# Mutating an antibody Fv against a putative lipoprotein from Liberibacter crescens

The target, a putative lipoprotein from Liberibacter crescens: MCACGYRKSSTNITNNQSLSTLENIAISAQKCWFKSKDPTFSAYRLEPELDSFSNKPRLLIVPKNNPEDLPLLVVQGEGSPLRLSIFGPLMSKNISYRISKDIQRWSTGKKEC

The starting Fv, with its heavy chain (HC) and light chain (LC) each numbered sequentially: VH: EVQLQQSGAELVKPGASVKLSCTASGFTFILFYRHWVKQRPEQGLEWIGRIKLFSGKIKYDPKFQGKATITADTSSNTAYLQLSSLTSEDTAVYYCARGSIMSYWGQGTTLTVSS VL: DIVLTQSQKFMSTSVGDRVSVTCKASQNVDNFVAWYQQKPGQSPKALIYSASRRHSGVPDRFTGSGSGTDFTLTISNVQSEDLAEYFCQQADPDYRTFGGGTKLEIK

All structures and effects on binding are computed predictions, not measurements.

## Variant 1

When L to I at HC position 31 and F to Y at LC position 32 are applied, contact with the target is predicted to weaken. Both mutations are conservative, moving a methyl branch in CDR-H1 and adding a hydroxyl in CDR-L1. Neither design adopts a reliable pose, so contacts offer no explanation. The starting Fv remains the template.

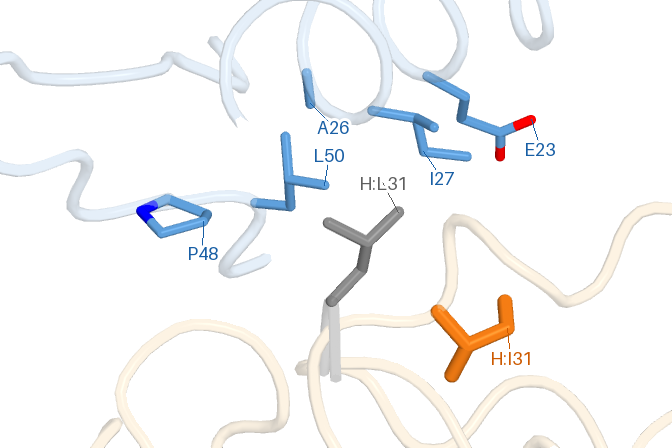
L to I at HC position 31 beside target E23, I27 and L50, with the old side chain gray, the new one orange and target residues blue. Throughout, dashed lines are the polar contacts of just the one model drawn; the text follows the consensus of the predictions, so the two can differ.

## Variant 2

The variant with S to R at HC position 55 and K to S at HC position 57 binds the target worse in the prediction. The pair relocates a positive charge within CDR-H2, but its placement against the target stays uncertain. Neither mutation is kept.

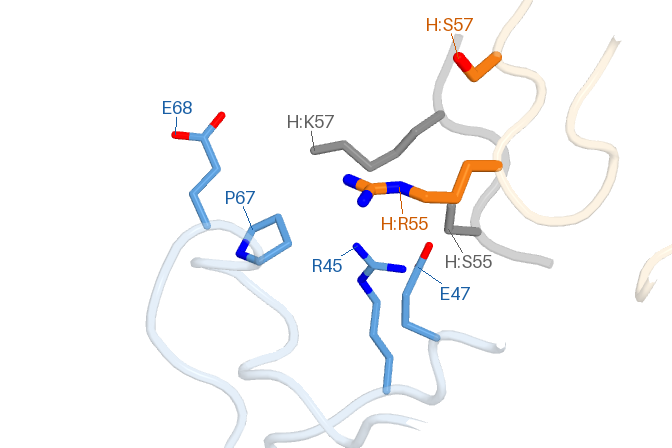
S to R at HC position 55 and K to S at HC position 57, with target R45 and E47.

## Variant 3

For T to I at HC position 28, Y to F at HC position 33 and F to N at HC position 54, predicted binding is lower. CDR-H1 loses two hydroxyls, and CDR-H2 trades a ring for an amide. With no dependable pose, the cause is unclear, and the template stands.

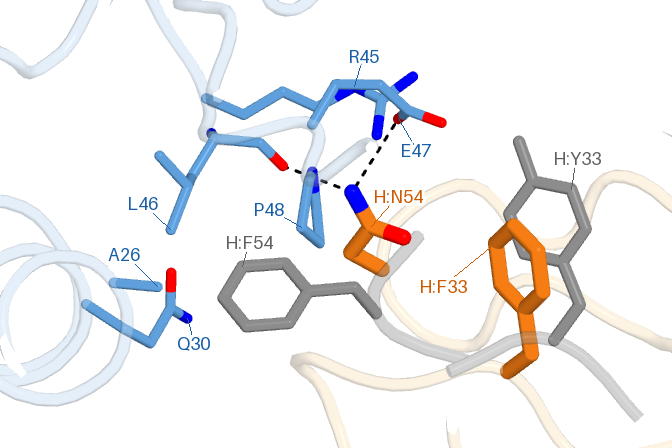
F to N at HC position 54 and Y to F at HC position 33, with target Q30, L46 and P48.

## Variant 4

The variant combining L to I at HC position 31, F to L at HC position 54 and Y to L at LC framework position 49 is expected to lose affinity. Two aromatic rings give way to smaller aliphatic groups, and the complex is still too uncertain to interpret. All three mutations are dropped.

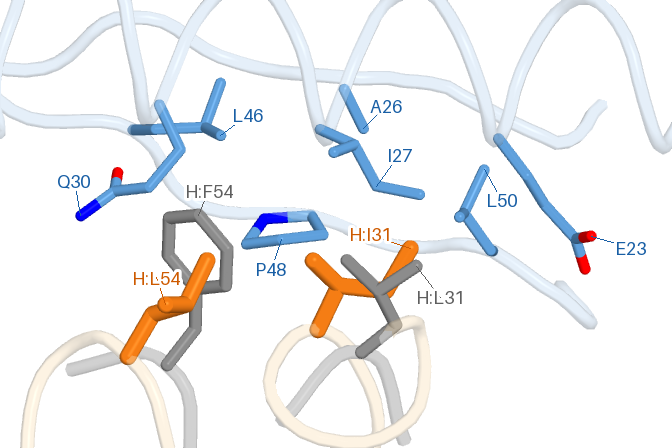
L to I at HC position 31 and F to L at HC position 54, with target I27, L46 and P48.

## Variant 5

Introducing S to R at HC position 55 and R to Y at LC position 53 is predicted to raise binding. A defined pose now emerges. HC R55 lies along a target strand, forming a salt bridge with E47 and a hydrogen bond to the L46 backbone. It also rests against target R45, despite their like charges. LC Y53, in CDR-L2, finds no consistent partner.

The arginine looks like an anchor, yet it brings no gain in variant 2, so the accompanying mutation evidently matters. This variant becomes the template.

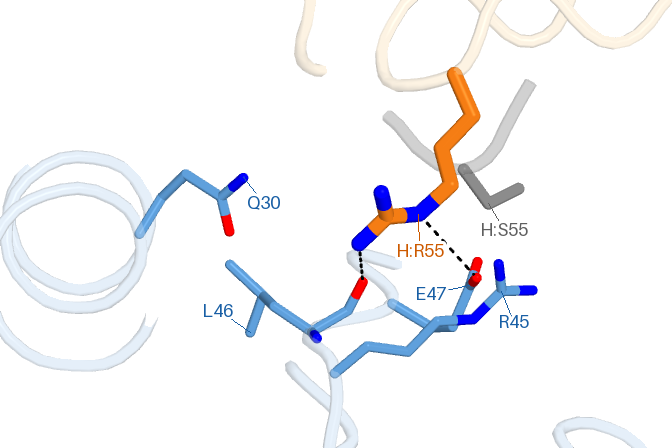
S to R at HC position 55, with target R45, L46 and E47.

## Variant 6

The combination of F to L at HC position 27, S to A at HC position 100 and I to L at HC position 101 appears strongly detrimental to predicted binding. In the template, HC F27 only grazes target E23, while CDR-H3 holds a target loop: HC S100 hydrogen-bonds to the backbone of D51, and HC I101 leans on F53. The variant has no reliable pose, possibly in part because alanine lacks the serine hydroxyl. The template is retained.

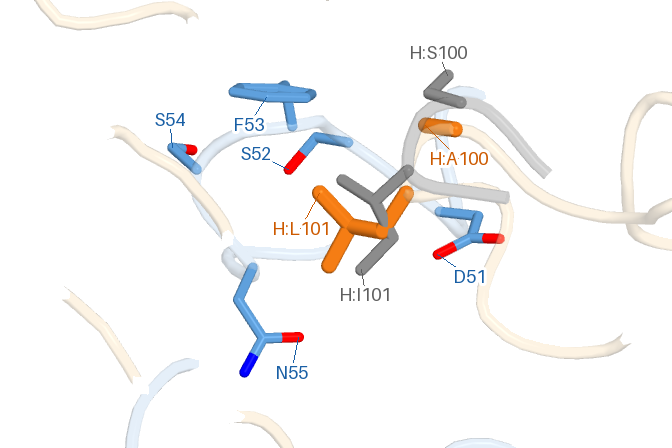
S to A at HC position 100 and I to L at HC position 101, overlaid on the template's pose with target D51, S52 and F53.

## Variant 7

When I to T at HC position 101, S to F at HC position 103 and S to R at LC position 50 are applied, modelled contact with the target weakens. In the template, HC I101 touches target F53, HC S103 skims target D51, and LC S50 hydrogen-bonds to the target F53 backbone. The pose becomes uncertain, perhaps because bulky replacements for the serines crowd this loop. None is carried forward.

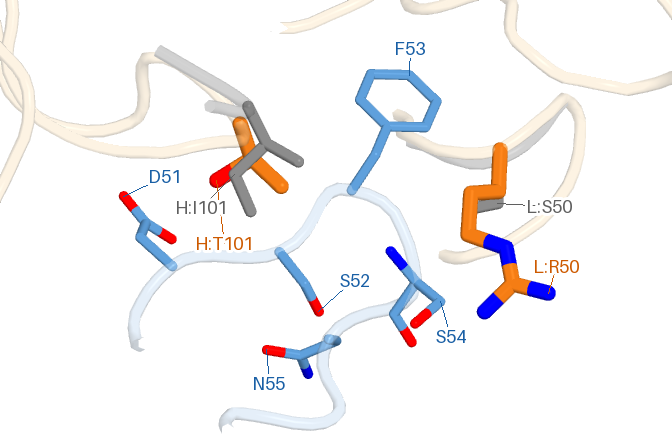
S to R at LC position 50 and I to T at HC position 101, overlaid on the template's pose with target D51 through N55.

## Variant 8

The variant with S to D at HC position 100, I to T at HC position 101 and F to Y at LC position 32 is predicted to bind better. HC D100 keeps the main-chain bond to target D51 and exchanges serine's other bond to that residue for one to the target F53 backbone. HC T101 still contacts target F53 and adds a hydrogen bond to target D51, which isoleucine's side chain cannot offer. The ring at LC position 32 shifts from target F53 to S54.

Small polar residues seem to suit this loop, although two of these mutations also occur in unsuccessful variants (1 and 7). All three enter the template.

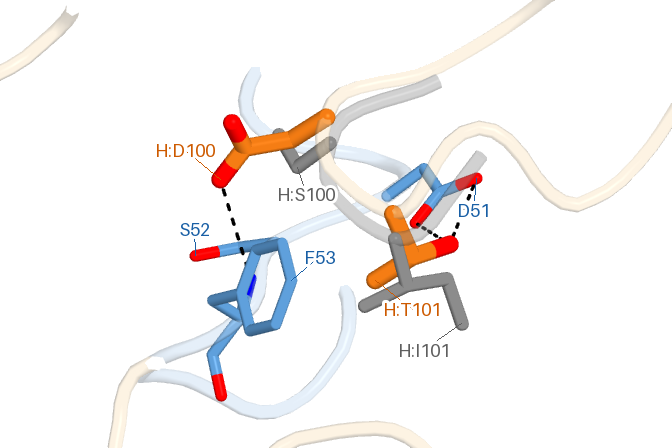
S to D at HC position 100 and I to T at HC position 101, with target D51, S52 and F53.

## Variant 9

For D to E at HC position 100 and A to G at LC position 91, computed binding is lower. The longer glutamate preserves the main-chain bond to target D51 but loses the bond to the target F53 backbone. In CDR-L3, glycine removes the methyl that rests on target F53, leaving only a glancing contact. Either change could loosen the fit, and both are discarded.

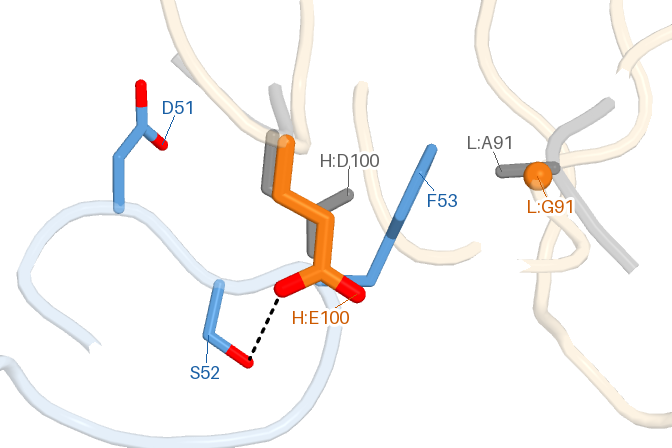
D to E at HC position 100 and A to G at LC position 91, with target D51, S52 and F53.

## Variant 10

The variant carrying R to A at HC position 55, Y to Q at LC position 32 and Y to F at LC position 49 is expected to lose affinity. Alanine gives up the salt bridge to target E47 and the bond to the target L46 backbone, a plausible source of the decline. LC Q32 scarcely reaches target F53, while LC F49 contacts both F53 and N55. Farther away, HC T28 loses its hydrogen bonds to target E23. The template is unchanged.

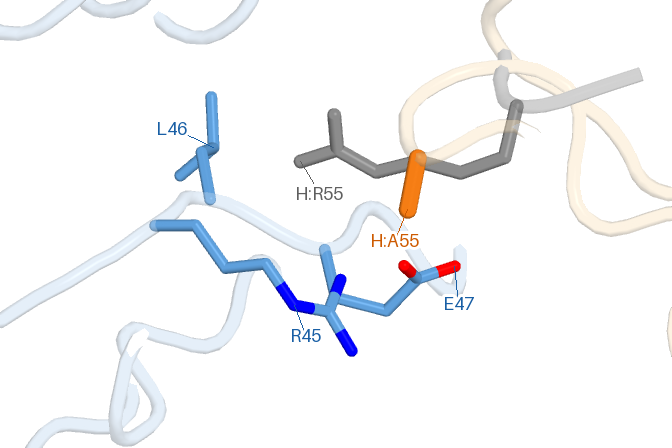
R to A at HC position 55, with target R45, L46 and E47.

## Variant 11

Introducing D to V at HC position 100, A to L at LC position 34 and Q to W at LC position 89 lowers predicted binding. HC V100 keeps a backbone bond to target D51 but none to F53, and HC T101 loses its bond to target D51. LC A34 and LC Q89 both border target F53, yet their larger replacements make no lasting contact, suggesting that bulk displaces the ring. LC Y49 gains a bond to target N55, but the set is rejected.

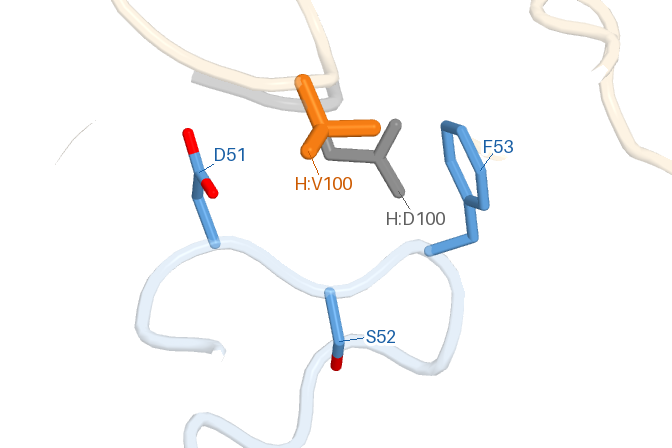
D to V at HC position 100, with target D51, S52 and F53.

## Variant 12

The pairing of F to L at HC position 54 with R to Y at LC position 96 appears highly detrimental to modelled binding. Leucine touches the same target residues as phenylalanine (Q30, L46 and P48), and LC Y96 loses arginine's marginal contact with target F53.

These local differences hardly explain so large a drop. Elsewhere, HC I30 and HC L31 leave target I27, and HC R55 loses its bond to the target L46 backbone. New salt bridges, HC K52 to target E47 and HC R98 to target D51, apparently fail to compensate. The template stays.

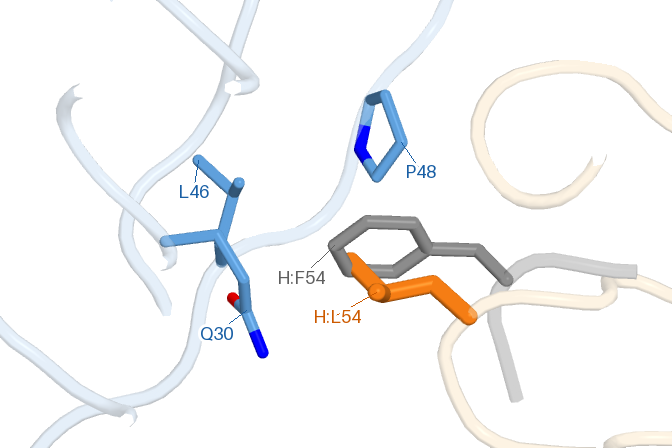
F to L at HC position 54, with target Q30, L46 and P48.

## Variant 13

When F to Y at HC position 32, K to Y at HC position 52 and V to F at LC position 33 are applied, contact with the target should strengthen, by prediction. HC Y32 leaves target L19 but keeps the ring's contacts with E23, L50 and D51, and adds a hydrogen bond to E23. A hydroxyl suits this acidic neighbor and may be the main contribution, since HC Y52 only brushes target P48 and LC F33, like valine, hardly meets target F53.

HC R98 also gains a salt bridge to target D51, while HC D100 loses its bond to the target F53 backbone. All three mutations join the template.

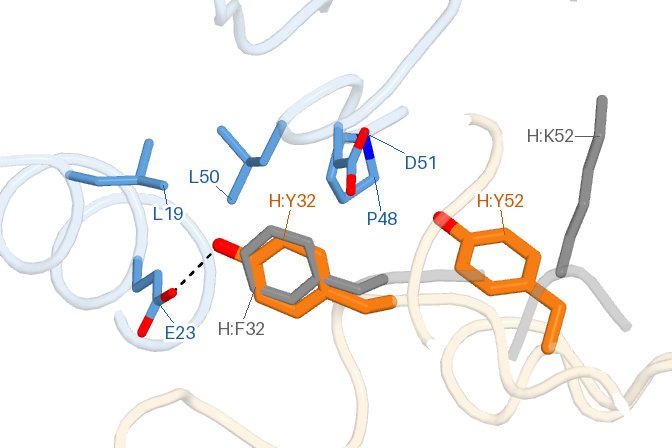
F to Y at HC position 32 and K to Y at HC position 52, with target E23, P48, L50 and D51.

## Variant 14

The variant with K to S at HC position 57, Y to S at LC position 49 and D to Y at LC position 92 binds better in the prediction. LC S49 matches the template tyrosine in touching target F53 and hydrogen-bonding to target N55. LC S50 now bonds to N55 too, perhaps because its smaller neighbor lets the loop settle. The other two positions make no persistent contact before or after, so their part is unexplained. This variant is the new template.

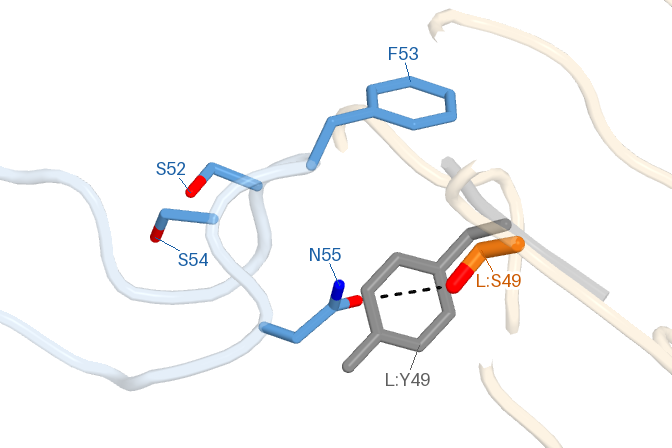
Y to S at LC position 49, with target F53 and N55.

## Variant 15

For L to K at HC position 31, S to G at LC position 49 and Y to T at LC position 53, predicted binding is far lower, and the pose is no longer reliable. In the template, HC L31 sits among target E23, A26, I27, P48 and L50, a mostly nonpolar patch likely to disfavor lysine's charge. The LC mutations remove a hydroxyl and a ring at the two positions that meet target N55. The template is kept.

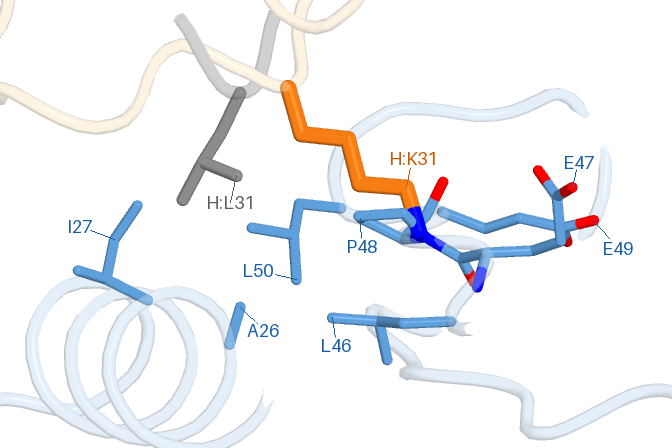
L to K at HC position 31, overlaid on the template's pose with target A26, I27, P48 and L50.

## The resulting design

Variant 14 is the best overall, with a confidently modelled interface and predicted binding far above that of the starting Fv: VH: EVQLQQSGAELVKPGASVKLSCTASGFTFILYYRHWVKQRPEQGLEWIGRIYLFRGSIKYDPKFQGKATITADTSSNTAYLQLSSLTSEDTAVYYCARGDTMSYWGQGTTLTVSS VL: DIVLTQSQKFMSTSVGDRVSVTCKASQNVDNYFAWYQQKPGQSPKALISSASYRHSGVPDRFTGSGSGTDFTLTISNVQSEDLAEYFCQQAYPDYRTFGGGTKLEIK

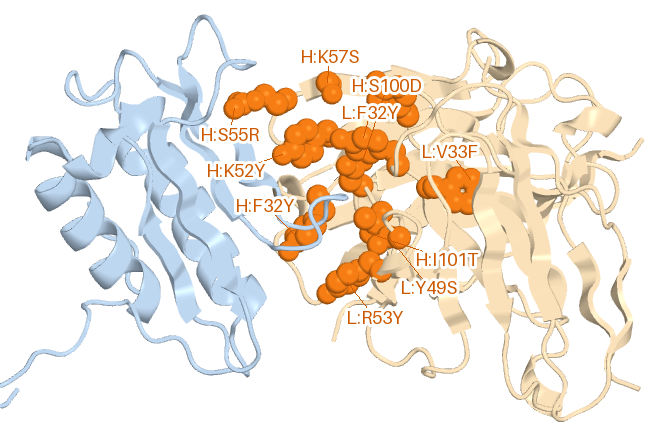
The final complex, with the target pale blue, the binder pale orange and side chains that differ from the start as orange spheres.

## What the predictions favor

Against the target's helix and adjoining strand, the predictions favor nonpolar packing edged with hydrogen bonds. HC I30 and HC L31 cover target I27, while HC T28 and HC Y32 bond to target E23. Along the strand, they favor phenylalanine at HC position 54 against target L46 and P48, and arginine at HC position 55, which reaches both target E47 and the backbone.

The target loop from D51 to N55 seems to want mostly compact, polar partners. HC D100, T101 and S103 hydrogen-bond to target D51, and HC R98 supplies its countercharge. LC Y32 and A91 flank target F53, while LC S49, S50 and Y53 engage target N55.

Because every variant combines mutations, the cautions are inferences. The predictions discourage charge at HC position 31, smaller residues at HC positions 54 and 55, a longer or nonpolar side chain at HC position 100, and added bulk at HC position 103 or LC positions 34, 50 and 89.